A tyrosine on a strand of our target, a bacterial Imm33-like domain-containing protein, sits amid acidic residues, a tryptophan and a nearby proline. Our binder is a 117-residue nanobody. All structures and binding effects here are computed, not measured, and may be mistaken.

The target: MQDQQRAVCLQVGAPNVGCNLHQKVGISRNVKEGLRPLNGLRIQPEGDTTGWYIWAGEVFFEASDFFVPLHVVHLADWAPLVIPYLGLPPGWRFLLTEHYEDVWEDRELLKQVEKDLFRSVR

The starting nanobody: QVQLVESGGGLVQAGGSLRLSCAASGITFSDSAMAWYRQDPGKQRALVARIRIRGRTNYDDSVKGRFTISRDNAKNTVHLQMNSLKPEDTAVYYCNAEDIYSGVQYWGQGTQVTVSS

Here is the predicted structure of the unmutated complex.
């Protein structure tokens, strides 16, 4: 897993900042249902979070319970496809299916204070 | 019905340039990753360049710095600007579209590029 994270970061020219297995991501329940595409974005970590927020579909909802907390160590049970991308730093995003991969920097993520919809994960 | 129609191939001297174009119809172009592949006789098609729906590109090492892939979502076209052409660039070039949700791929009929020394 760590070798894959290094490879992705190198390929896109991003530093590999790692992802602590004992910290949390925010993840929507529809990820475990097998829905696609898988989206992820990383904001600045706060508290026990990695800063990762992961959902299935093109958009996420701003309901306070849309994202639930999940420790990184359990993420392979929900979405093994995302594991190689977790080393990307805050300000990065991915969009994945079994057949497609895109990874890009979205610097607007670095300007925003964490919104209320991410609060339930902390 | 899906159609990918390549144009712009031909014969050119080494050091010259060509611009390949591919017009797509019958697909949701904005949901498609687009690519150019090449095929040498008796070999499988090989990726030359790919452009993703948000414009991120990747290239085969042999063409980096010489070829540029671009897309125009308003016109449903993808282009390959081929500069500093070499005889080893001689091949049939194929337009490829891949739907990012289903993974279904579509192919054009190909356009010949021949680079003379």
């Amino acid at each position: 897993m760590q070798d894959q994270q290094r490879a992705v970061c190198l390929q896109v020219g991003a530093p590999n900042v790692g992802c602590n297995l004992h910290q949390k991501v925010g993840i929507s329940r529809n990820v475990k249902e097998g829905l696609r595409p898988l989206n992820g974005l990383r904001i600045q970590p706060e508290g026990d979070t990695t800063g990762w927020y992961i959902w299935a579909g093109e958009v996420f909802f701003e309901a306070s319970d849309f994202f639930v907390p999940l420790h990184v160590v359990h993420l392979a049970d929900w979405a093994p496809l995302v594991i190689p991308y977790l080393g990307l730093p805050p300000g990065w995003r991915f969009l994945l299916t079994e057949h497609y991969e895109d990874v890009w920097e979205d610097r607007e993520l670095l300007k925003q204070v964490e919104k209320d919809l991410f609060r339930s994960v902390r | 019905q899906v159609q990918l129609v390549e144009s712009g191939g031909g014969l050119v001297q080494a050091g010259g340039s060509l611009r390949l174009s591919c017009a797509a119809s019958g697909i949701t172009f904005s949901d498609s990753a687009m690519a150019w592949y090449r095929q040498d006789p008796g070999k499988q098609r090989a990726l030359v360049a790919r452009i993703r729906i948000r414009g991120r590109t990747n290239y085969d090492d042999s063409v980096k710095g010489r070829f540029t892939i671009s897309r125009d979502n308003a016109k449903n076209t993808v282009h390959l600007q081929m500069n500093s052409l070499k005889p080893e660039d001689t091949a049939v070039y194929y337009c490829n579209a891949e739907d990012i949700y289903s993974g279904v791929q579509y192919w054009g009929q190909g356009t010949q590029v021949t680079v003379s020394s």

Numbering runs sequentially along each chain, without an antibody scheme. That tyrosine is the target's Y100, and at the outset the binder's A33 (CDR1), R52 (CDR2) and I100 (CDR3) lie against it. The binder's R54 rests on target W104, R56 pairs with target E101, and Y101 meets target P37. Every mutation is made in the binder, and each mutant is compared with the incumbent, the best design so far.

Problem: What does R52→Y, in CDR2, do to the interaction with the target?

Solution: Nothing notable; the predicted interaction holds. Tyrosine lies against the target's Y100 and D102 as arginine does. It gives up a hydrogen bond to the backbone of target E101, while the binder's I53 settles onto Y100. The loss and gain may cancel, and the starting design remains the incumbent.

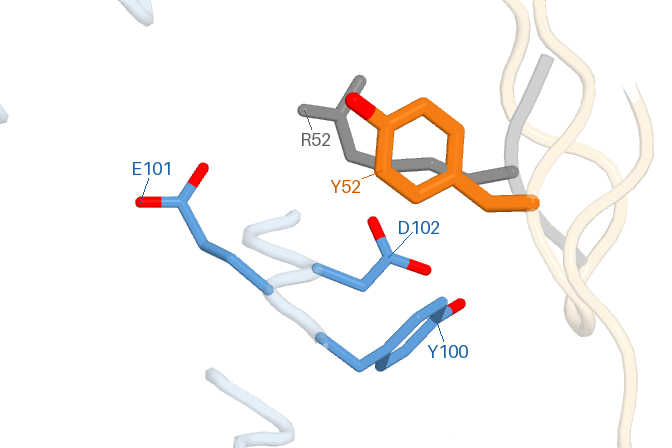
R52→Y beside target Y100, E101 and D102, with the old side chain gray, the new one orange and target residues blue. Dashes in these pictures mark polar contacts in a single prediction; some don't hold up in repeat predictions, and the text doesn't count them.

Problem: How does I53→E, in CDR2, change binding?

Solution: It erodes predicted binding. Isoleucine only grazes target Y100, and the glutamate mutant has no reliable pose from which to read contacts. A carboxylate may be unwelcome beside an aromatic ring on an already acidic surface. We keep isoleucine.

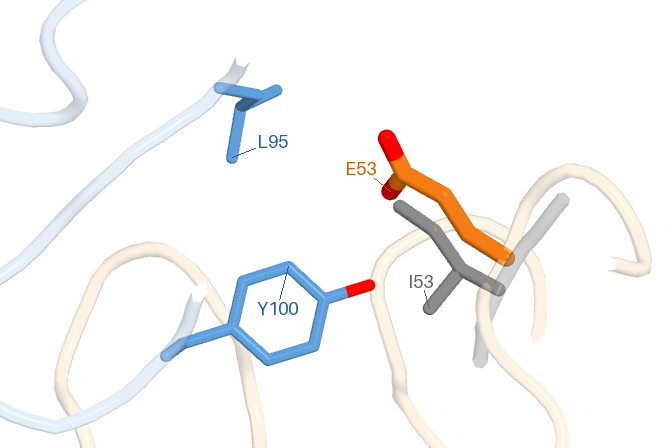
I53→E with target L95 and Y100.

Problem: Does the R54→L mutant, changed in CDR2, hold onto the target as well as before?

Solution: Yes, and it is predicted to hold better. Arginine rests on target W104 alone, whereas leucine reaches both W104 and L95. The binder's I53 also meets L95, though its A33 loses contact with target Y100. L95 and W104 offer a greasy patch, which plausibly suits a compact hydrocarbon better than a long, charged side chain. This mutant becomes the incumbent.

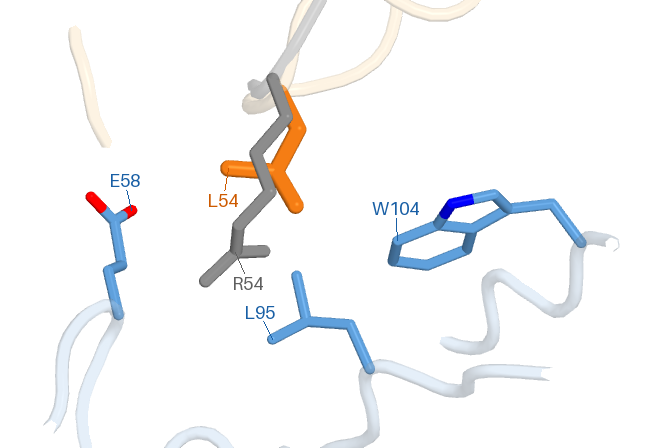
R54→L with target E58, L95 and W104, the old binder laid onto the new pose.

Problem: What is the verdict on G103→T, in CDR3: tighter, looser or the same?

Solution: Looser, by prediction. Glycine merely brushes target H99. Threonine presses against it, and the binder's I100 picks up target P37, so the added contacts do not explain the loss. Perhaps the loop needs a backbone shape that glycine adopts more easily. Glycine stays.

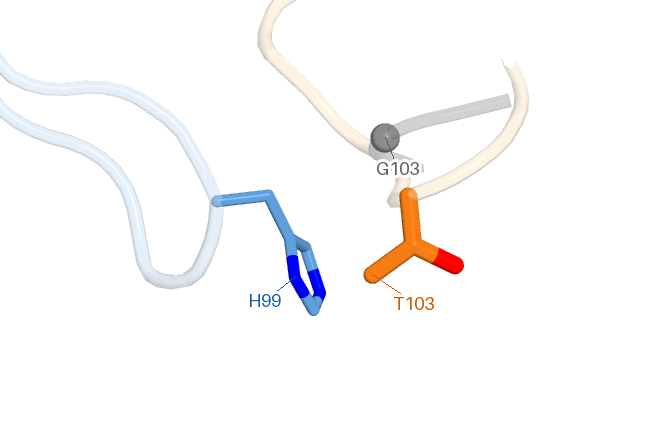
G103→T next to target H99.

Problem: What do A33→K in CDR1 and R56→A in CDR2 together do to binding?

Solution: They severely impair predicted binding, and the mutant cannot be placed with confidence. In the incumbent, A33 sits at the fringe of target Y100, while R56 now lies along target D102 and W104 and forms a salt bridge with D102. Alanine cannot make that bridge, and lysine may crowd Y100, but we cannot apportion the blame. Neither mutation is kept.

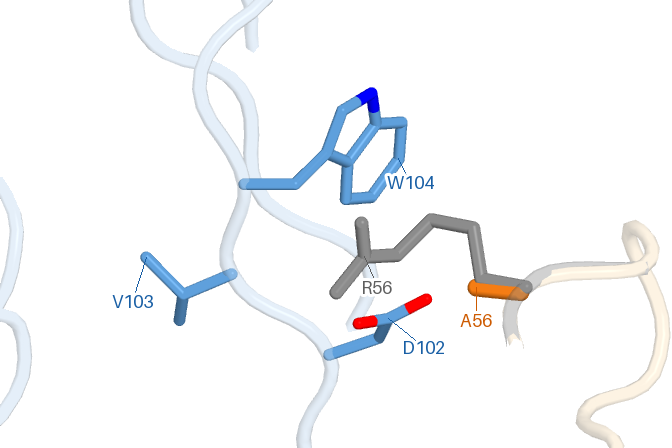
R56→A with target D102, V103 and W104, the mutant laid onto the earlier design's pose.

Problem: We need a binder at least as good as the incumbent. Does Y101→V, in CDR3, clear that bar?

Solution: No, it is predicted to fall short. The binder's tyrosine spreads across target R36, P37 and T97, while valine only skims T97 and H99. Aromatic rings stack well against proline and the flank of arginine, and valine is probably too short to cover this surface. Tyrosine is retained.

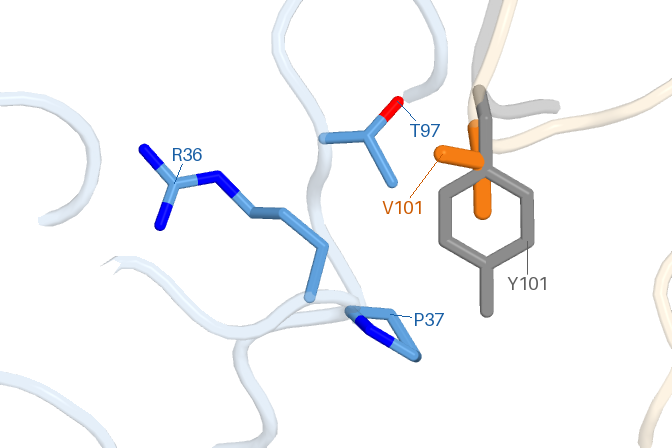
Y101→V with target R36, P37 and T97.

Problem: What does R52→G, in CDR2, do to the interaction?

Solution: It greatly tightens the modelled interaction. Arginine lies on target Y100 and D102 and, in this incumbent, forms a salt bridge with D102; glycine hardly reaches Y100. But look at the neighbors. The binder's A33 returns to Y100, and I53 leaves target L95 to lie against Y100 and hydrogen-bond to it through the backbone. Removing the side chain seems to let the loop move closer, which would also explain why bulky tyrosine brought no gain. This is our new incumbent, carrying G52 and L54.

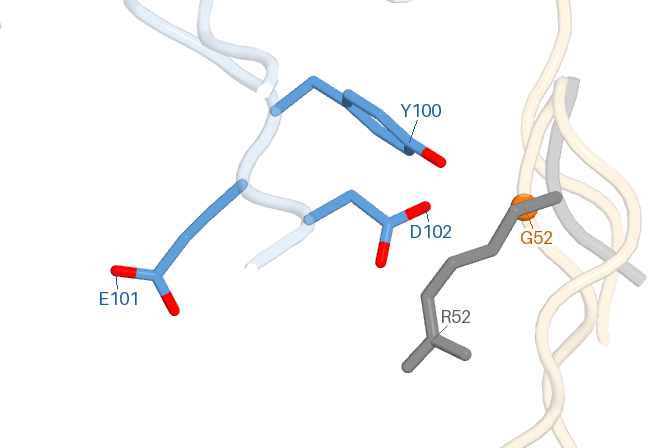
R52→G with target Y100, E101 and D102.

Problem: Briefly, how does Q105→D, in CDR3, change binding?

Solution: It weakens binding in the model. Neither residue makes a lasting contact with the target, yet the binder's I100 stops packing against target T97. The effect looks indirect, perhaps through loop shape or added negative charge, and the contacts cannot tell us which. Glutamine stays.

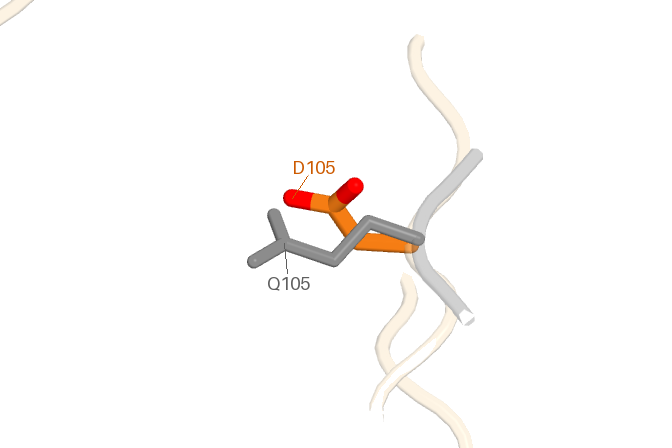
Q105→D, with no target residue close enough to be drawn.

Problem: With G52→V and I53→F, both in CDR2, does the binder hold on as well as before?

Solution: No, it is expected to hold far less well, and no dependable pose emerges. Both mutations add bulk where the incumbent's I53 lies against target Y100 and bonds to it through the backbone. Valine may refill the room that glycine opened, or phenylalanine may not fit; the pair cannot separate these possibilities. The incumbent stands.

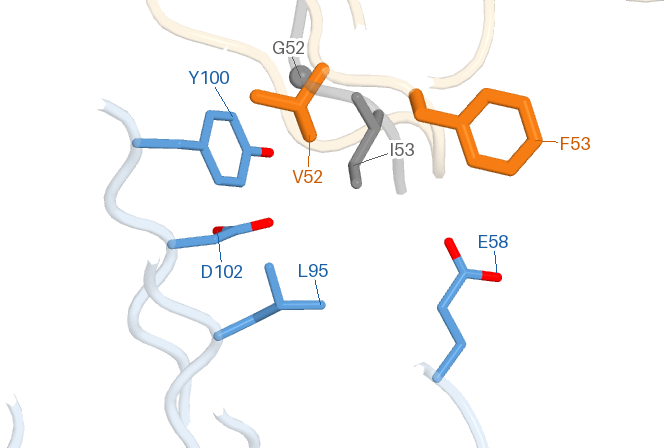
G52→V and I53→F with target E58, L95, Y100 and D102, the mutant laid onto the earlier design's pose.

Problem: Is binding tighter, looser or the same with R56→K, in CDR2?

Solution: Much looser, the prediction says. Lysine still lies along target D102 and W104, and the binder's I53 gains target L95, but the salt bridge to D102 disappears. Keeping the positive charge is apparently not enough. Arginine's longer reach and flat, forked tip probably let it engage the carboxylate while resting on the tryptophan. We keep arginine.

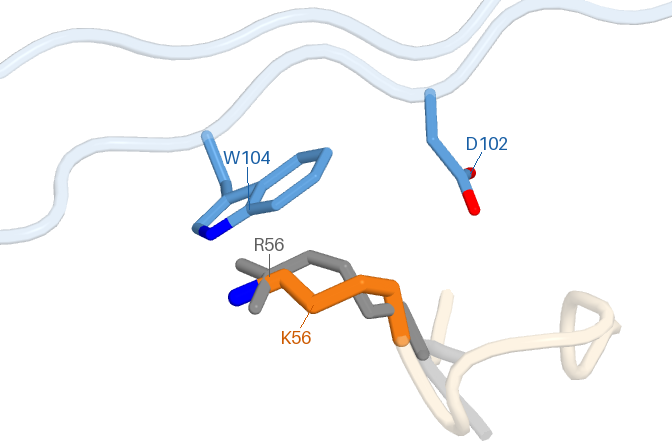
R56→K with target D102 and W104.

Problem: How do I53→L in CDR2 and I100→W in CDR3 together affect binding?

Solution: They sharply impair computed binding, leaving the pose uncertain. In the incumbent, both isoleucines lie against target Y100 and make backbone hydrogen bonds, I53 to Y100 and I100 to target T97, whose surface it also covers. Tryptophan is the bigger change and could force the backbones apart, but leucine is not tested alone. Both isoleucines remain.

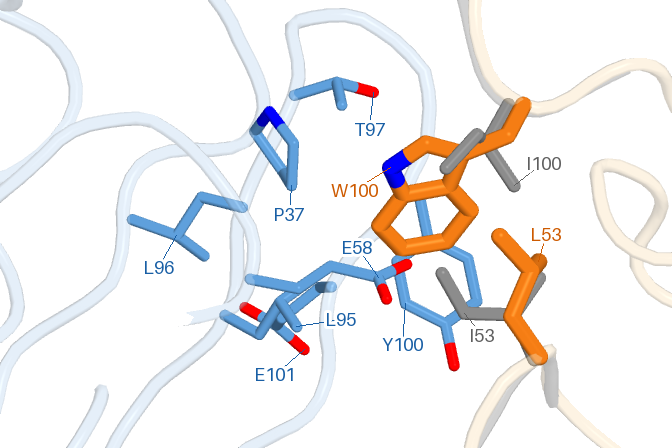
I53→L and I100→W with target P37, E58, L95, L96, T97, Y100 and E101, the mutant laid onto the earlier design's pose.

Problem: Does G103→N, in CDR3, at least match the incumbent?

Solution: No, it is predicted to fall far short. Asparagine leans on target H99, which glycine scarcely touches, and the binder's I53 gains target L95. As with threonine, more contact accompanies a poorer result. We infer that this position needs glycine's flexibility or small size, and glycine stays.

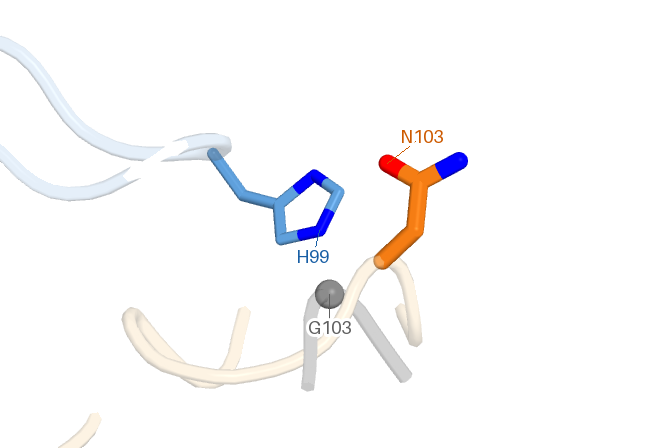
G103→N next to target H99.

Problem: What happens to the interaction with A33→V, in CDR1?

Solution: It loosens greatly in the model. Valine meets target Y100 just as alanine does, but the binder's I100 loses its packing on target T97, while I53 gains target L95. The extra methyl groups may act as a wedge, shifting the loops around Y100. Alanine is retained.

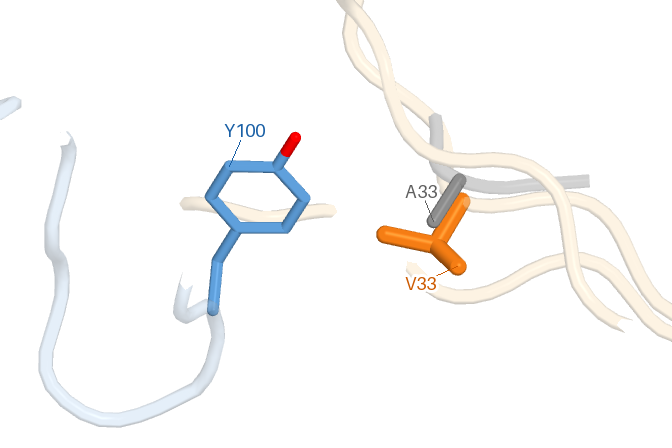
A33→V against target Y100.

Problem: In short, how do I53→M in CDR2 and E98→L in CDR3 change binding?

Solution: They leave predicted binding about as it is. Methionine preserves both the packing against target Y100 and the backbone hydrogen bond to it. Leucine, like glutamate, only grazes target H99. A flexible hydrophobic residue seems tolerable at 53, although opposing effects could be hidden in the pair. The incumbent is unchanged.

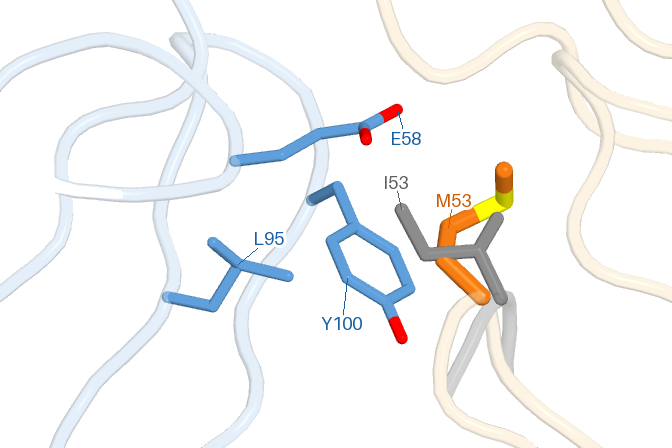
I53→M with target E58, L95 and Y100.

Problem: Does a mutant with R50→W in CDR2 and G103→D in CDR3 hold on as well as before?

Solution: No, its predicted hold is far weaker, and its placement is unreliable. In the incumbent, R50 has only glancing contact with target Y100, as G103 does with target H99. Losing glycine is suspect, given threonine and asparagine, but the bulky tryptophan could also do harm. Neither is carried forward.

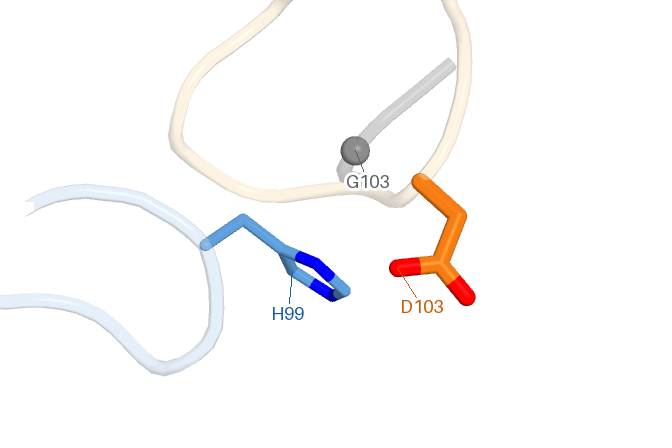
G103→D near target H99, the mutant laid onto the earlier design's pose.

Problem: What is the verdict on E98→M with Y101→F, both in CDR3: tighter, looser or the same?

Solution: Tighter, as computed. Where glutamate brushes target H99, methionine packs against target Y100. Phenylalanine covers target R36, P37 and T97 as tyrosine does, suggesting that the ring matters more than its hydroxyl. The binder's I53 also gains target L95. Methionine's new contact is an appealing explanation, but neither mutation is tested alone. Both enter the new incumbent.

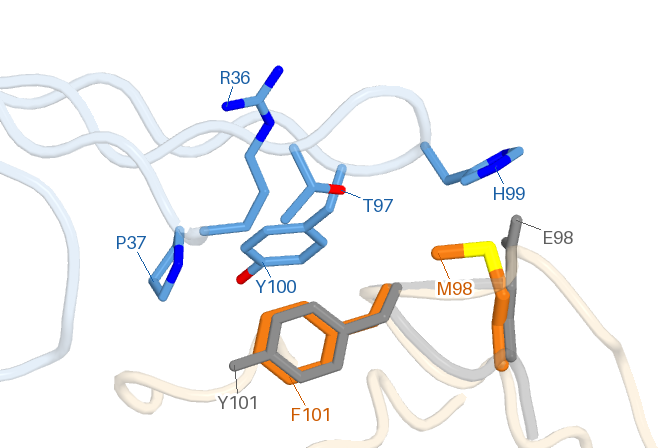
E98→M and Y101→F with target R36, P37, T97, H99 and Y100.

Problem: What do R56→L in CDR2 and M98→L in CDR3 together do to binding?

Solution: They badly impair predicted binding, and no trustworthy pose is found. Leucine at 56 cannot reproduce arginine's salt bridge to target D102, and leucine at 98 may lack methionine's reach to target Y100. The lysine mutant makes position 56 the likelier culprit, without proving it. The incumbent stays.

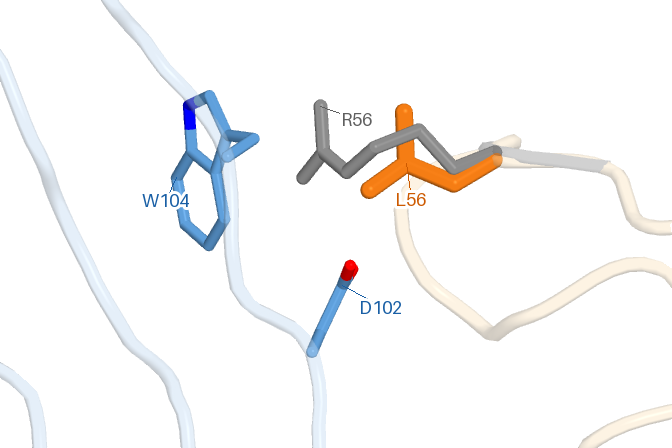
R56→L with target D102 and W104, the mutant laid onto the earlier design's pose.

The best design overall carries R52→G, R54→L, E98→M and Y101→F. It has a confidently modelled interface and is predicted to bind far better than the start.

Its sequence: QVQLVESGGGLVQAGGSLRLSCAASGITFSDSAMAWYRQDPGKQRALVARIGILGRTNYDDSVKGRFTISRDNAKNTVHLQMNSLKPEDTAVYYCNAMDIFSGVQYWGQGTQVTVSS

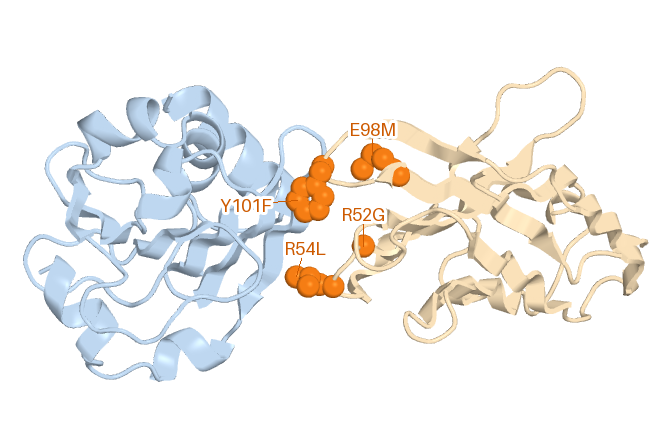
The whole final complex, with the target pale blue, the binder pale orange and side chains that differ from the start as orange spheres.

So what does this target want? The predictions favor a close, nonpolar fit around its Y100, supplied by the binder's A33, I53, M98 and I100, with glycine at 52 apparently making room. Backbone hydrogen bonds secure the arrangement, from the binder's I53, I100 and S102 to the target's Y100, T97 and H99 respectively. They also favor leucine at 54 for target L95 and W104, an aromatic ring at 101 for target R36, P37 and T97, and arginine specifically at 56 for target D102. The binder's D31 remains near the like-charged target E58, a possible repulsion that no mutant tests.

The predictions argue against added bulk at binder position 33, acidic residues at 53 or 105, a small side chain at 101, and replacing R56 or G103. On this surface, they reward room for the loops to settle around Y100 more consistently than extra side-chain contact.